Mutating an antibody Fv against a bacterial DUF5666 domain-containing protein

Target sequence: MQRLTLFAAGLVLSTGALAHHGWSEYQSDKPLDLSGTIEQAGYEQPHGFVRLKTADNKTWLVVLAPPSRMESRGLAREMLKPGQRATVHGYPHRSKSDELRAENITIEGKKTELR

Starting Fv: VH: EVQLVQSGAEVKKPGASVKVSCKASGYTFTHYDNYWVRQAPGQGLEWIGEIDSFDGDTNFNEKFKSRATLTVDTSTSTAYLELSSLRSEDTAVYYCARYFLTTYWGQGTLVTVSS VL: DIQMTQSPSSLSASVGDRVTITCKASQNIYNNLAWFQQKPGKAPKGLIRSASKLESGVPSRFSGSGSGTDFTLTISSLQPEDFATYYCQQLYSADYTFGQGTKVEIK

The two are predicted to dock like this:
């Protein structure tokens, strides 16, 4: 039982296939601006994320940048916390209606370029 | 220990192309952007571009955008810079780097462009 | 594109002196500035990230300050091994511009 579970769990841990999305997976000709409140954040590899709740009560998965790039461009881990207001500019996923990859994020008036 | 080991010196004629390799070890290659910087003899540092080692997305200094190509091979943890249509003013030492809490640099690759 | 202007272009100082190098950005870059040291014939070495955060292993006599457009690298007590050229680099926009460098000579 444990070995079968580990093989199933391995697909989640060892690949970024579901979390790894190049820009080609997003509609670069259809930019979108979202504003909302961060419900959850990950300052994680290969790309960070926030789950952003917008005023229409929809929660978007917003794909960010690697932690090393976010640090270099002035988006510190502490800025990405639940309850924080944020605005993102990015491109919606071609097939996932609640997913966007952000070109930039604005928190407390500071815009950080992520691409 | 983190290391970036670059390919050896090159001598090229004007109009040729050069491809410099940068092999990384001591860290998870796909977690960090790879940066390229050059320095002409007696001159300052000049940023060329960067590549996301995970998804292959690139940013370039506008000066190089039409002639530079950045690629990665994640199976060998190696980044590549290719510069085409070489001119004598492209004579420089070319460095790869990994930026984050501690910045690591390759040893440099001298490319000499002369007729 | 963002221009980075260093001052002075070169300086001479004695061991034990306090050395100050400035870097000015042509527009607001917040704290997105790094400082590097380079000795002749060697690759650059990172000193400061995010304007004021010392890289690991860098001696505490090095410090960085500033935000917005005006930034300073300070060496509190110059040592013989600090003979080098120093560069700032902005990391705010994707052109990642370097300053022209400041050569520090020990006399």
């Amino acid at each position: 039982m444990q070995r079968l579970t580990l093989f199933a769990a391995g697909l989640v841990l060892s690949t970024g296939a579901l979390a790894h999305h190049g820009w080609s997976e997003y509609q670069s000709d259809k930019p979108l601006d979202l504003s909302g409140t961060i419900e959850q954040a990950g300052y994680e590899q290969p790309h960070g994320f926030v789950r952003l709740k917008t005023a229409d009560n929809k929660t978007w998965l917003v794909v960010l940048a690697p932690p090393s790039r976010m640090e270099s461009r002035g988006l510190a881990r502490e800025m990405l916390k639940p309850g924080q207001r944020a605005t993102v500019h990015g491109y919606p996923h071609r097939s996932k209606s609640d997913e966007l990859r952000a070109e930039n994020i604005t928190i407390e008036g500071k815009k950080t370029e992520l691409r | 220990e983190v290391q970036l080991v670059q390919s050896g010196a090159e001598v090229k004629k004007p109009g040729a192309s050069v491809k410099v390799s940068c092999k990384a070890s001591g860290y998870t290659f796909t977690h960090y952007d790879n940066y390229w910087v050059r320095q002409a003899p007696g001159q300052g540092l000049e940023w060329i571009g960067e590549i996301d080692s995970f998804d292959g997305d690139t940013n370039f200094n506008e000066k190089f955008k039409s002639r530079a190509t950045l690629t990665v091979d994640t199976s060998t943890s190696t980044a590549y810079l290719e510069l085409s249509s070489l001119r004598s003013e492209d004579t420089a030492v070319y460095y790869c780097a990994r930026y984050f809490l501690t910045t690591y640099w390759g040893q440099g690759t001298l490319v000499t462009v002369s007729s | 594109d963002i221009q980075m202007t260093q001052s002075p272009s070169s300086l001479s100082a004695s061991v034990g002196d306090r050395v100050t190098i400035t870097c000015k950005a042509s527009q607001n870059i917040y704290n997105n500035l790094a400082w590097f040291q380079q000795k002749p014939g060697k690759a650059p070495k990172g000193l400061i990230r995010s304007a004021s955060k010392l890289e690991s292993g860098v001696p505490s006599r090095f410090s960085g300050s500033g935000s917005g457009t005006d930034f300073t690298l300070t060496i509190s007590s110059l040592q013989p091994e600090d003979f080098a050229t120093y560069y700032c680099q902005q990391l705010y926009s994707a052109d990642y511009t370097f300053g022209q460098g400041t050569k520090v000579e020990i006399k």

The site combined the target's helical residues W23, S68, R69 and E71 to R73, loop residues including Q45 to H47 and R115, and strand residues R101, K110 and K111. In the starting model, heavy-chain D33 and D52 formed salt bridges with target R69, while heavy-chain E50, D55 and D57 paired with target R73, R101 and R115, respectively. Numbering runs sequentially along each chain.

All structures were computed, and effects on binding were inferred from those models rather than measured. Each trial was compared with the reference, the best design up to that point.

1. Heavy-chain Y32F and F100I were predicted to impair binding. F32 still rested against target S68, as the tyrosine had. I100 kept target S68 and E71 but traded P67 for S72, and heavy-chain H31 gained a backbone hydrogen bond to target S68. The smaller, branched isoleucine may have covered this surface less well than a ring, though the missing tyrosine hydroxyl could also have mattered.

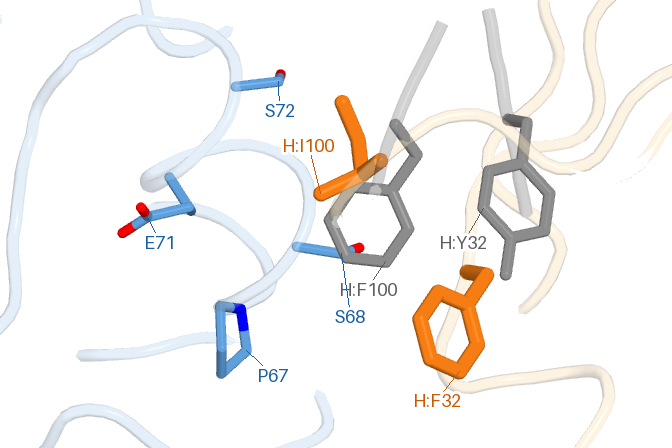
Heavy-chain F100I and Y32F beside target P67, S68, E71 and S72, with old side chains gray, new ones orange and target residues blue. These views use one predicted model apiece and draw its polar contacts as dashes; the discussion ignores those that don't recur across predictions.

2. With heavy-chain H31Y and Y99H, predicted affinity increased. Position 31 lay against target Q45 before and after. In CDR-H3, Y99 had only grazed target S68 and S72, whereas H99 hydrogen-bonded to S72, perhaps because the shorter ring placed a polar nitrogen within reach of the serine. Light-chain Y92 also gained a hydrogen bond to the target's K111 backbone. Both mutations were carried into the new reference.

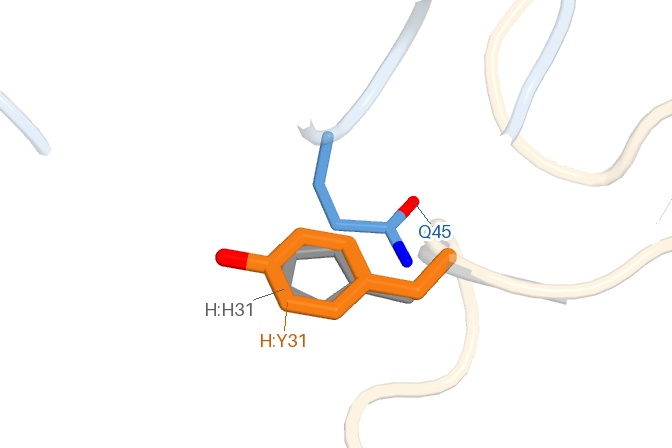
Heavy-chain H31Y near target Q45, with the old binder laid onto the new pose.

3. Light-chain Y30M and Y96R were predicted to diminish binding sharply. Y96 had packed against and hydrogen-bonded to target R73; R96 instead put a positive charge beside it, a likely source of repulsion. Position 30 shifted from target K110 to K111, and light-chain Y92 lost its bond to the K111 backbone.

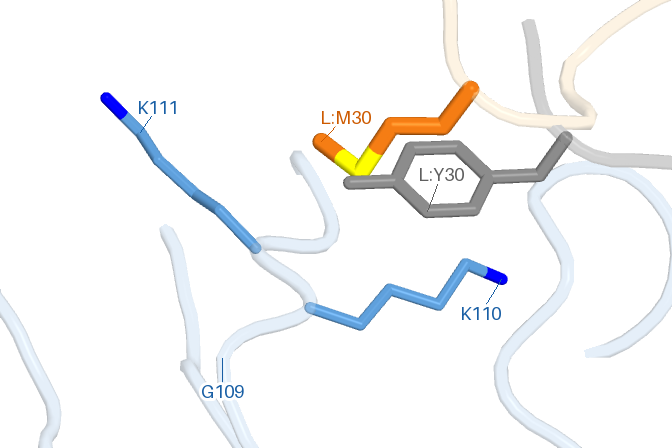
Light-chain Y30M beside target G109, K110 and K111.

4. Combining heavy-chain D52Y with light-chain Y30E was predicted to be strongly deleterious. The complex could not be modelled reliably, so the new contacts were unknown. D52, in CDR-H2, had hydrogen-bonded to target H47 and paired with R69, a dual role poorly suited to a bulky, neutral ring. The other mutation removed the tyrosine lying against target K110.

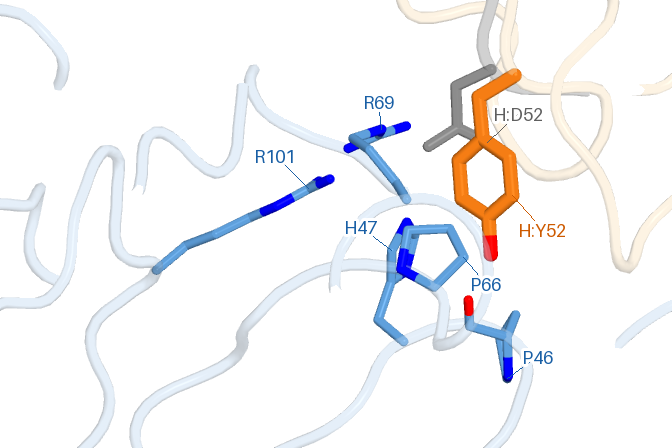
Heavy-chain D52Y, laid onto the reference pose, among target P46, H47, P66, R69 and R101.

5. Predicted affinity fell steeply with heavy-chain D52Y and D55Y, and again no dependable binding mode emerged. This pair removed the carboxylates serving target R69 and R101, both of which had also contacted H47. Two large losses sharing D52Y suggested that this position needed its small acid, although it was never changed alone.

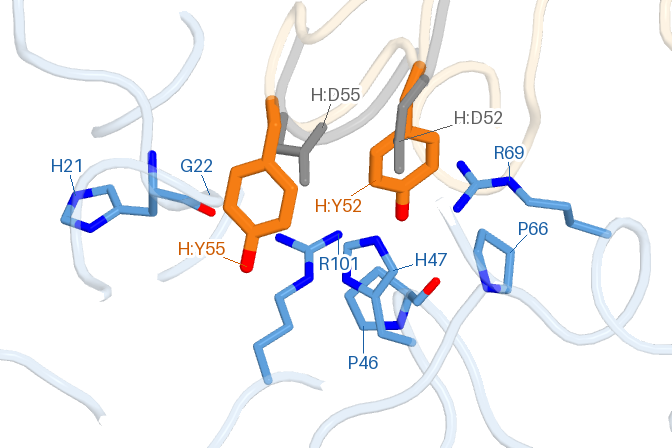
Heavy-chain D55Y and D52Y, laid onto the reference pose, near target H47, R69 and R101.

6. The variant with heavy-chain D33S and E50G was predicted to bind far worse. Its placement on the target was uncertain. The two acids had formed salt bridges with target R69 and R73, on the same face of a helix. Neither serine nor glycine carries a charge, so the arginines probably lacked adequate partners.

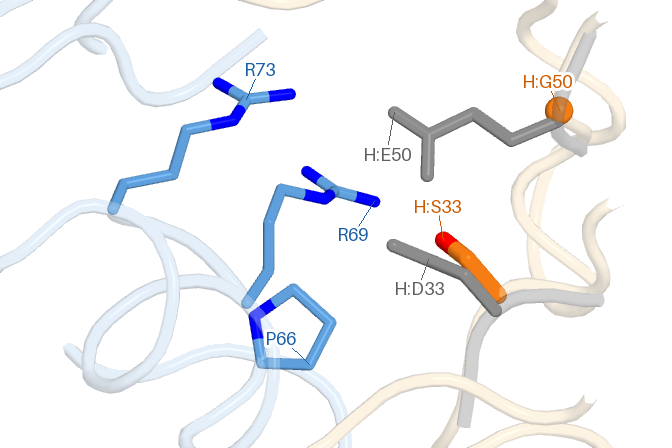
Heavy-chain D33S and E50G, laid onto the reference pose, near target P66, R69 and R73.

7. Heavy-chain Y31H with light-chain Y92Q was predicted to be about neutral, and the reference was kept. The restored histidine still met target Q45. Q92 gave up the bond to the target's K111 backbone and only brushed R73 and K111, while light-chain N32 gained packing against R73. Unless the effects cancelled, neither tyrosine was essential, which pointed to H99 as the likelier contributor in trial 2.

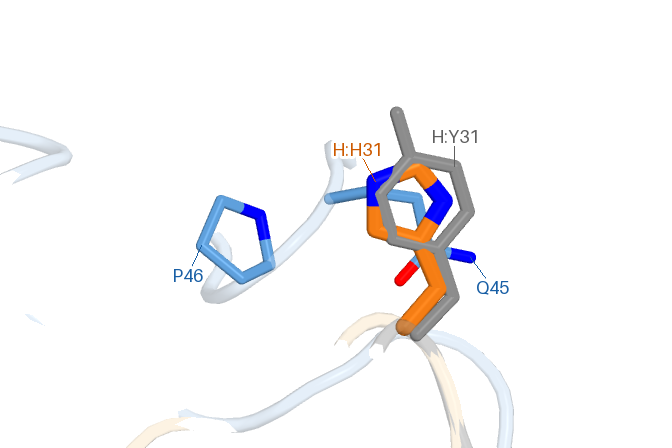
Heavy-chain Y31H beside target Q45 and P46.

8. Heavy-chain Y32E and light-chain Y92E were predicted to impair binding severely, leaving no trustworthy model of the complex. The tyrosines had packed against target S68 and bonded to the K111 backbone, respectively. Neither contact was ionic, so the glutamates may have paid the cost of shedding water without finding a counter-charge, despite the basic residues across the site.

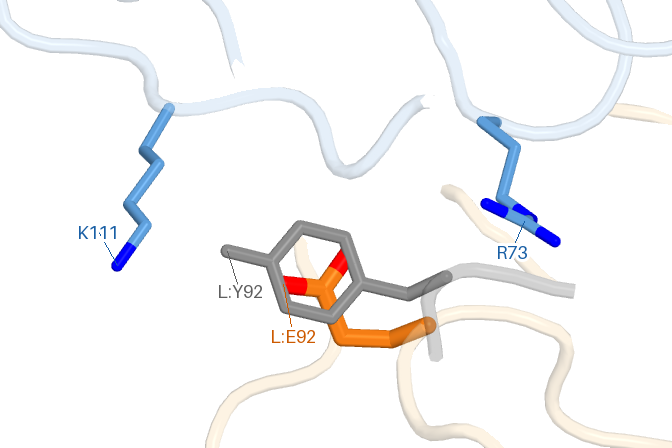
Light-chain Y92E, laid onto the reference pose, near target R73 and K111.

9. Light-chain N32A and Y96G brought a large decrease in predicted affinity, and the Fv had no well-defined position. N32 had hydrogen-bonded to the target backbone at R73 and G74, while Y96 had both packed against R73 and bonded to it. Removing the amide and the ring together plausibly released the light chain's hold on the end of this helix.

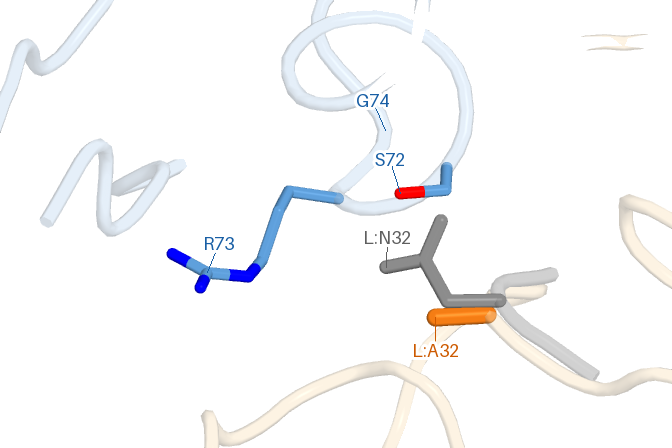
Light-chain N32A, laid onto the reference pose, beside target S72, R73 and G74.

10. Heavy-chain D55L and light-chain Y30H were predicted to diminish binding. H30 preserved the contact with target K110. L55 packed against target G22, giving up the aspartate's H47 contact and R101 salt bridge. Heavy-chain D57 took over R101, but abandoned target R115 and moved its W23 hydrogen bond to the backbone. One acid apparently could not serve both arginines.

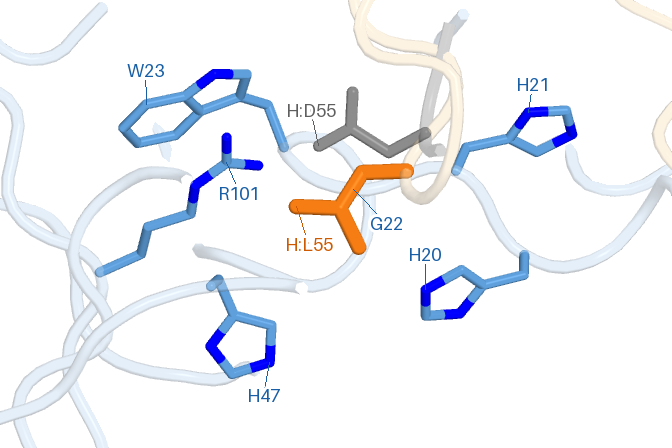
Heavy-chain D55L near target G22, W23, H47 and R101.

11. Light-chain Y30E and Y92W were predicted to be highly deleterious. E30 replaced packing against target K110 with a salt bridge, while W92 lost the K111 backbone bond and made no consistent target contact. Since that bond had seemed dispensable in trial 7, the bulk of tryptophan or the lost ring at position 30 may have mattered more. The new charge pair was not enough to compensate.

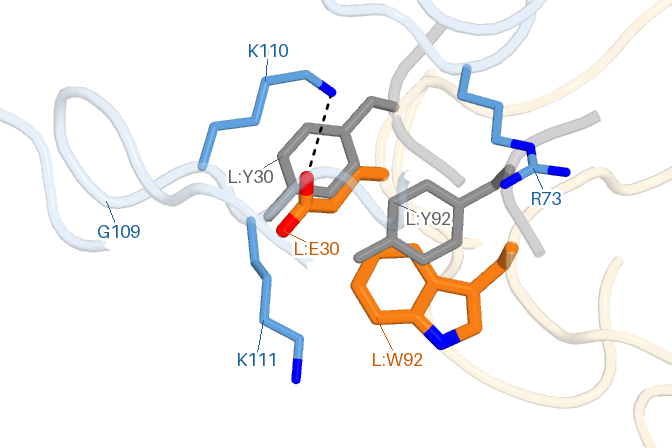
Light-chain Y30E and Y92W near target R73, K110 and K111.

12. With heavy-chain D33F and F100Y, the Fv was predicted to bind much worse, and its docking was unresolved. F100 had lain against target S68 and E71, and tyrosine only added a hydroxyl to that ring. D33F was the more drastic change, replacing a salt-bridge partner of target R69 with a large hydrophobe. As in trial 6, losing this acid was a plausible cause.

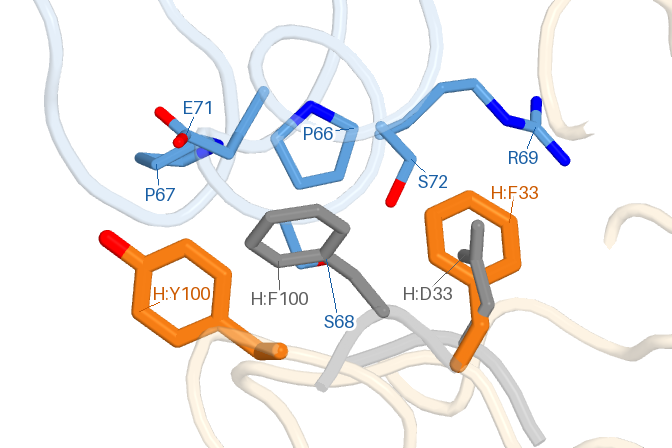
Heavy-chain F100Y and D33F near target S68, R69, E71 and S72.

13. Predicted affinity decreased with heavy-chain Y32A and F100I. A32 scarcely reached target S68, and I100 no longer held S68, E71 or any other target residue consistently. Heavy-chain L101 picked up target S72, but light-chain Y92 lost its K111 bond. Together with trial 1, this suggested that the surface around S68 preferred broad aromatic side chains.

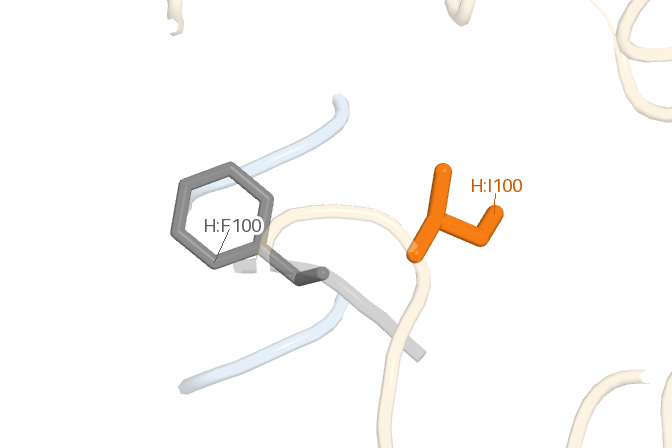
Heavy-chain F100I, with the old binder laid onto the new pose and no target residue close enough to be drawn.

14. Light-chain N32Y and Y96W were predicted to impair binding greatly. Y32 exchanged the asparagine's bond to the target's R73 backbone for packing against R73, G74 and K110, with hydrogen bonds to K110 and the G74 backbone. W96, however, had no lasting contact with the target. Those additions may have been outweighed by losing the Y96 hydroxyl and ring at R73, consistent with trials 3 and 9.

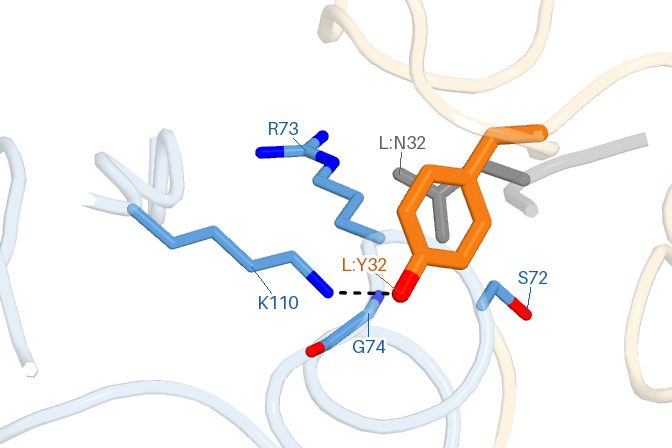
Light-chain N32Y beside target S72, R73, G74 and K110.

15. Heavy-chain Y32L and D55S were predicted to weaken binding. L32 kept only a glancing contact with target S68. S55 lost the salt bridge to target R101 and merely skimmed H20 to G22 and H47. Heavy-chain D57 again left target R115 for R101. Seeing the same rearrangement with leucine and serine suggested that it followed from the missing charge at position 55.

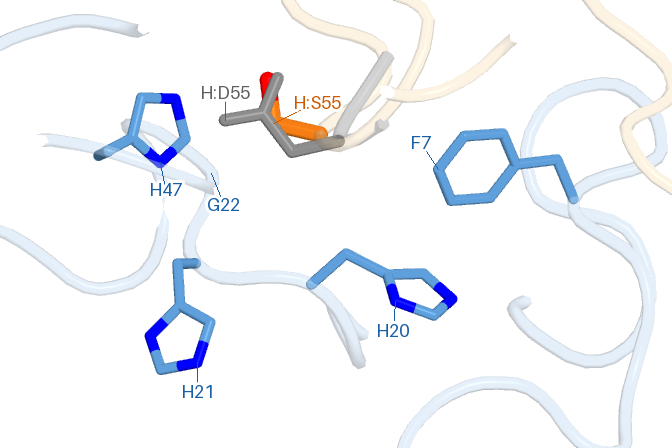
Heavy-chain D55S near target H20, H21, G22 and H47, with the old binder laid onto the new pose.

16. Heavy-chain F100Y and light-chain A94V were predicted to boost binding, and both were kept. Y100 stayed against target S68 but no longer packed on E71. V94, like the alanine, only grazed target R73 and R115, while heavy-chain D57 added packing against R115. These small shifts did not clearly explain the gain or assign it to either mutation. Tyrosine was evidently acceptable here, however, which strengthened the case against D33F in trial 12.

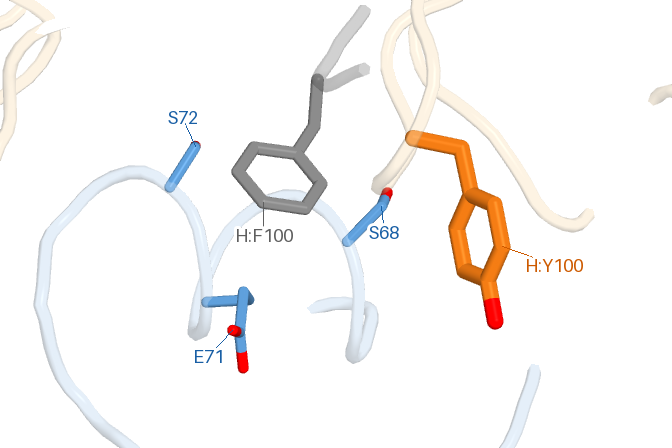
Heavy-chain F100Y beside target S68, E71 and S72.

The best design overall came from trial 16 and carried heavy-chain H31Y, Y99H and F100Y with light-chain A94V. It was predicted to bind far better than the starting Fv, although confidence in its modelled interface was only moderate.

Final Fv: VH: EVQLVQSGAEVKKPGASVKVSCKASGYTFTYYDNYWVRQAPGQGLEWIGEIDSFDGDTNFNEKFKSRATLTVDTSTSTAYLELSSLRSEDTAVYYCARHYLTTYWGQGTLVTVSS VL: DIQMTQSPSSLSASVGDRVTITCKASQNIYNNLAWFQQKPGKAPKGLIRSASKLESGVPSRFSGSGSGTDFTLTISSLQPEDFATYYCQQLYSVDYTFGQGTKVEIK

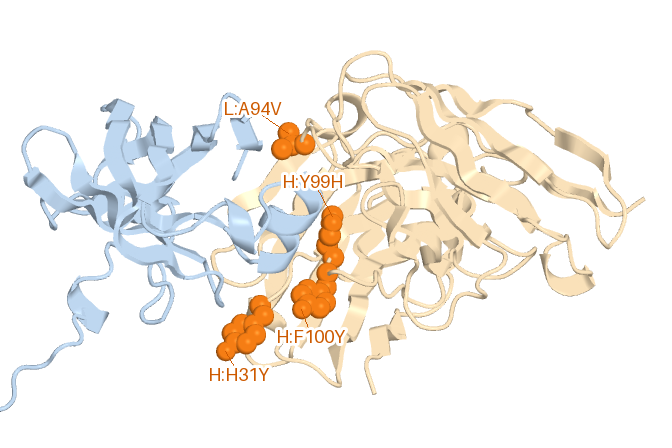
The final complex, with the target pale blue, the binder pale orange and side chains that differ from the start as orange spheres.

The predictions favored a binder that met the target's arginines with well-placed acids: heavy-chain D33 and D52 for R69, E50 for R73, D55 for R101 and D57 for R115. They also favored light-chain Y96 against target R73, with the small amide of light-chain N32 on the neighboring backbone. Around target S68, they preferred aromatic rings at heavy-chain 32 and 100, and for S72, a compact hydrogen-bonding ring at heavy-chain 99. Heavy-chain F54 against target P46 and H47, and light-chain Y30 against K110, completed the aromatic contacts, though F54 was never varied.

Because mutations came in pairs, these individual preferences remained inferences. The predictions argued against neutralizing the heavy-chain acids, placing a positive charge beside target R73, putting tryptophan at light-chain 92 or 96, and trading contacting tyrosines for glutamates simply because the site was basic.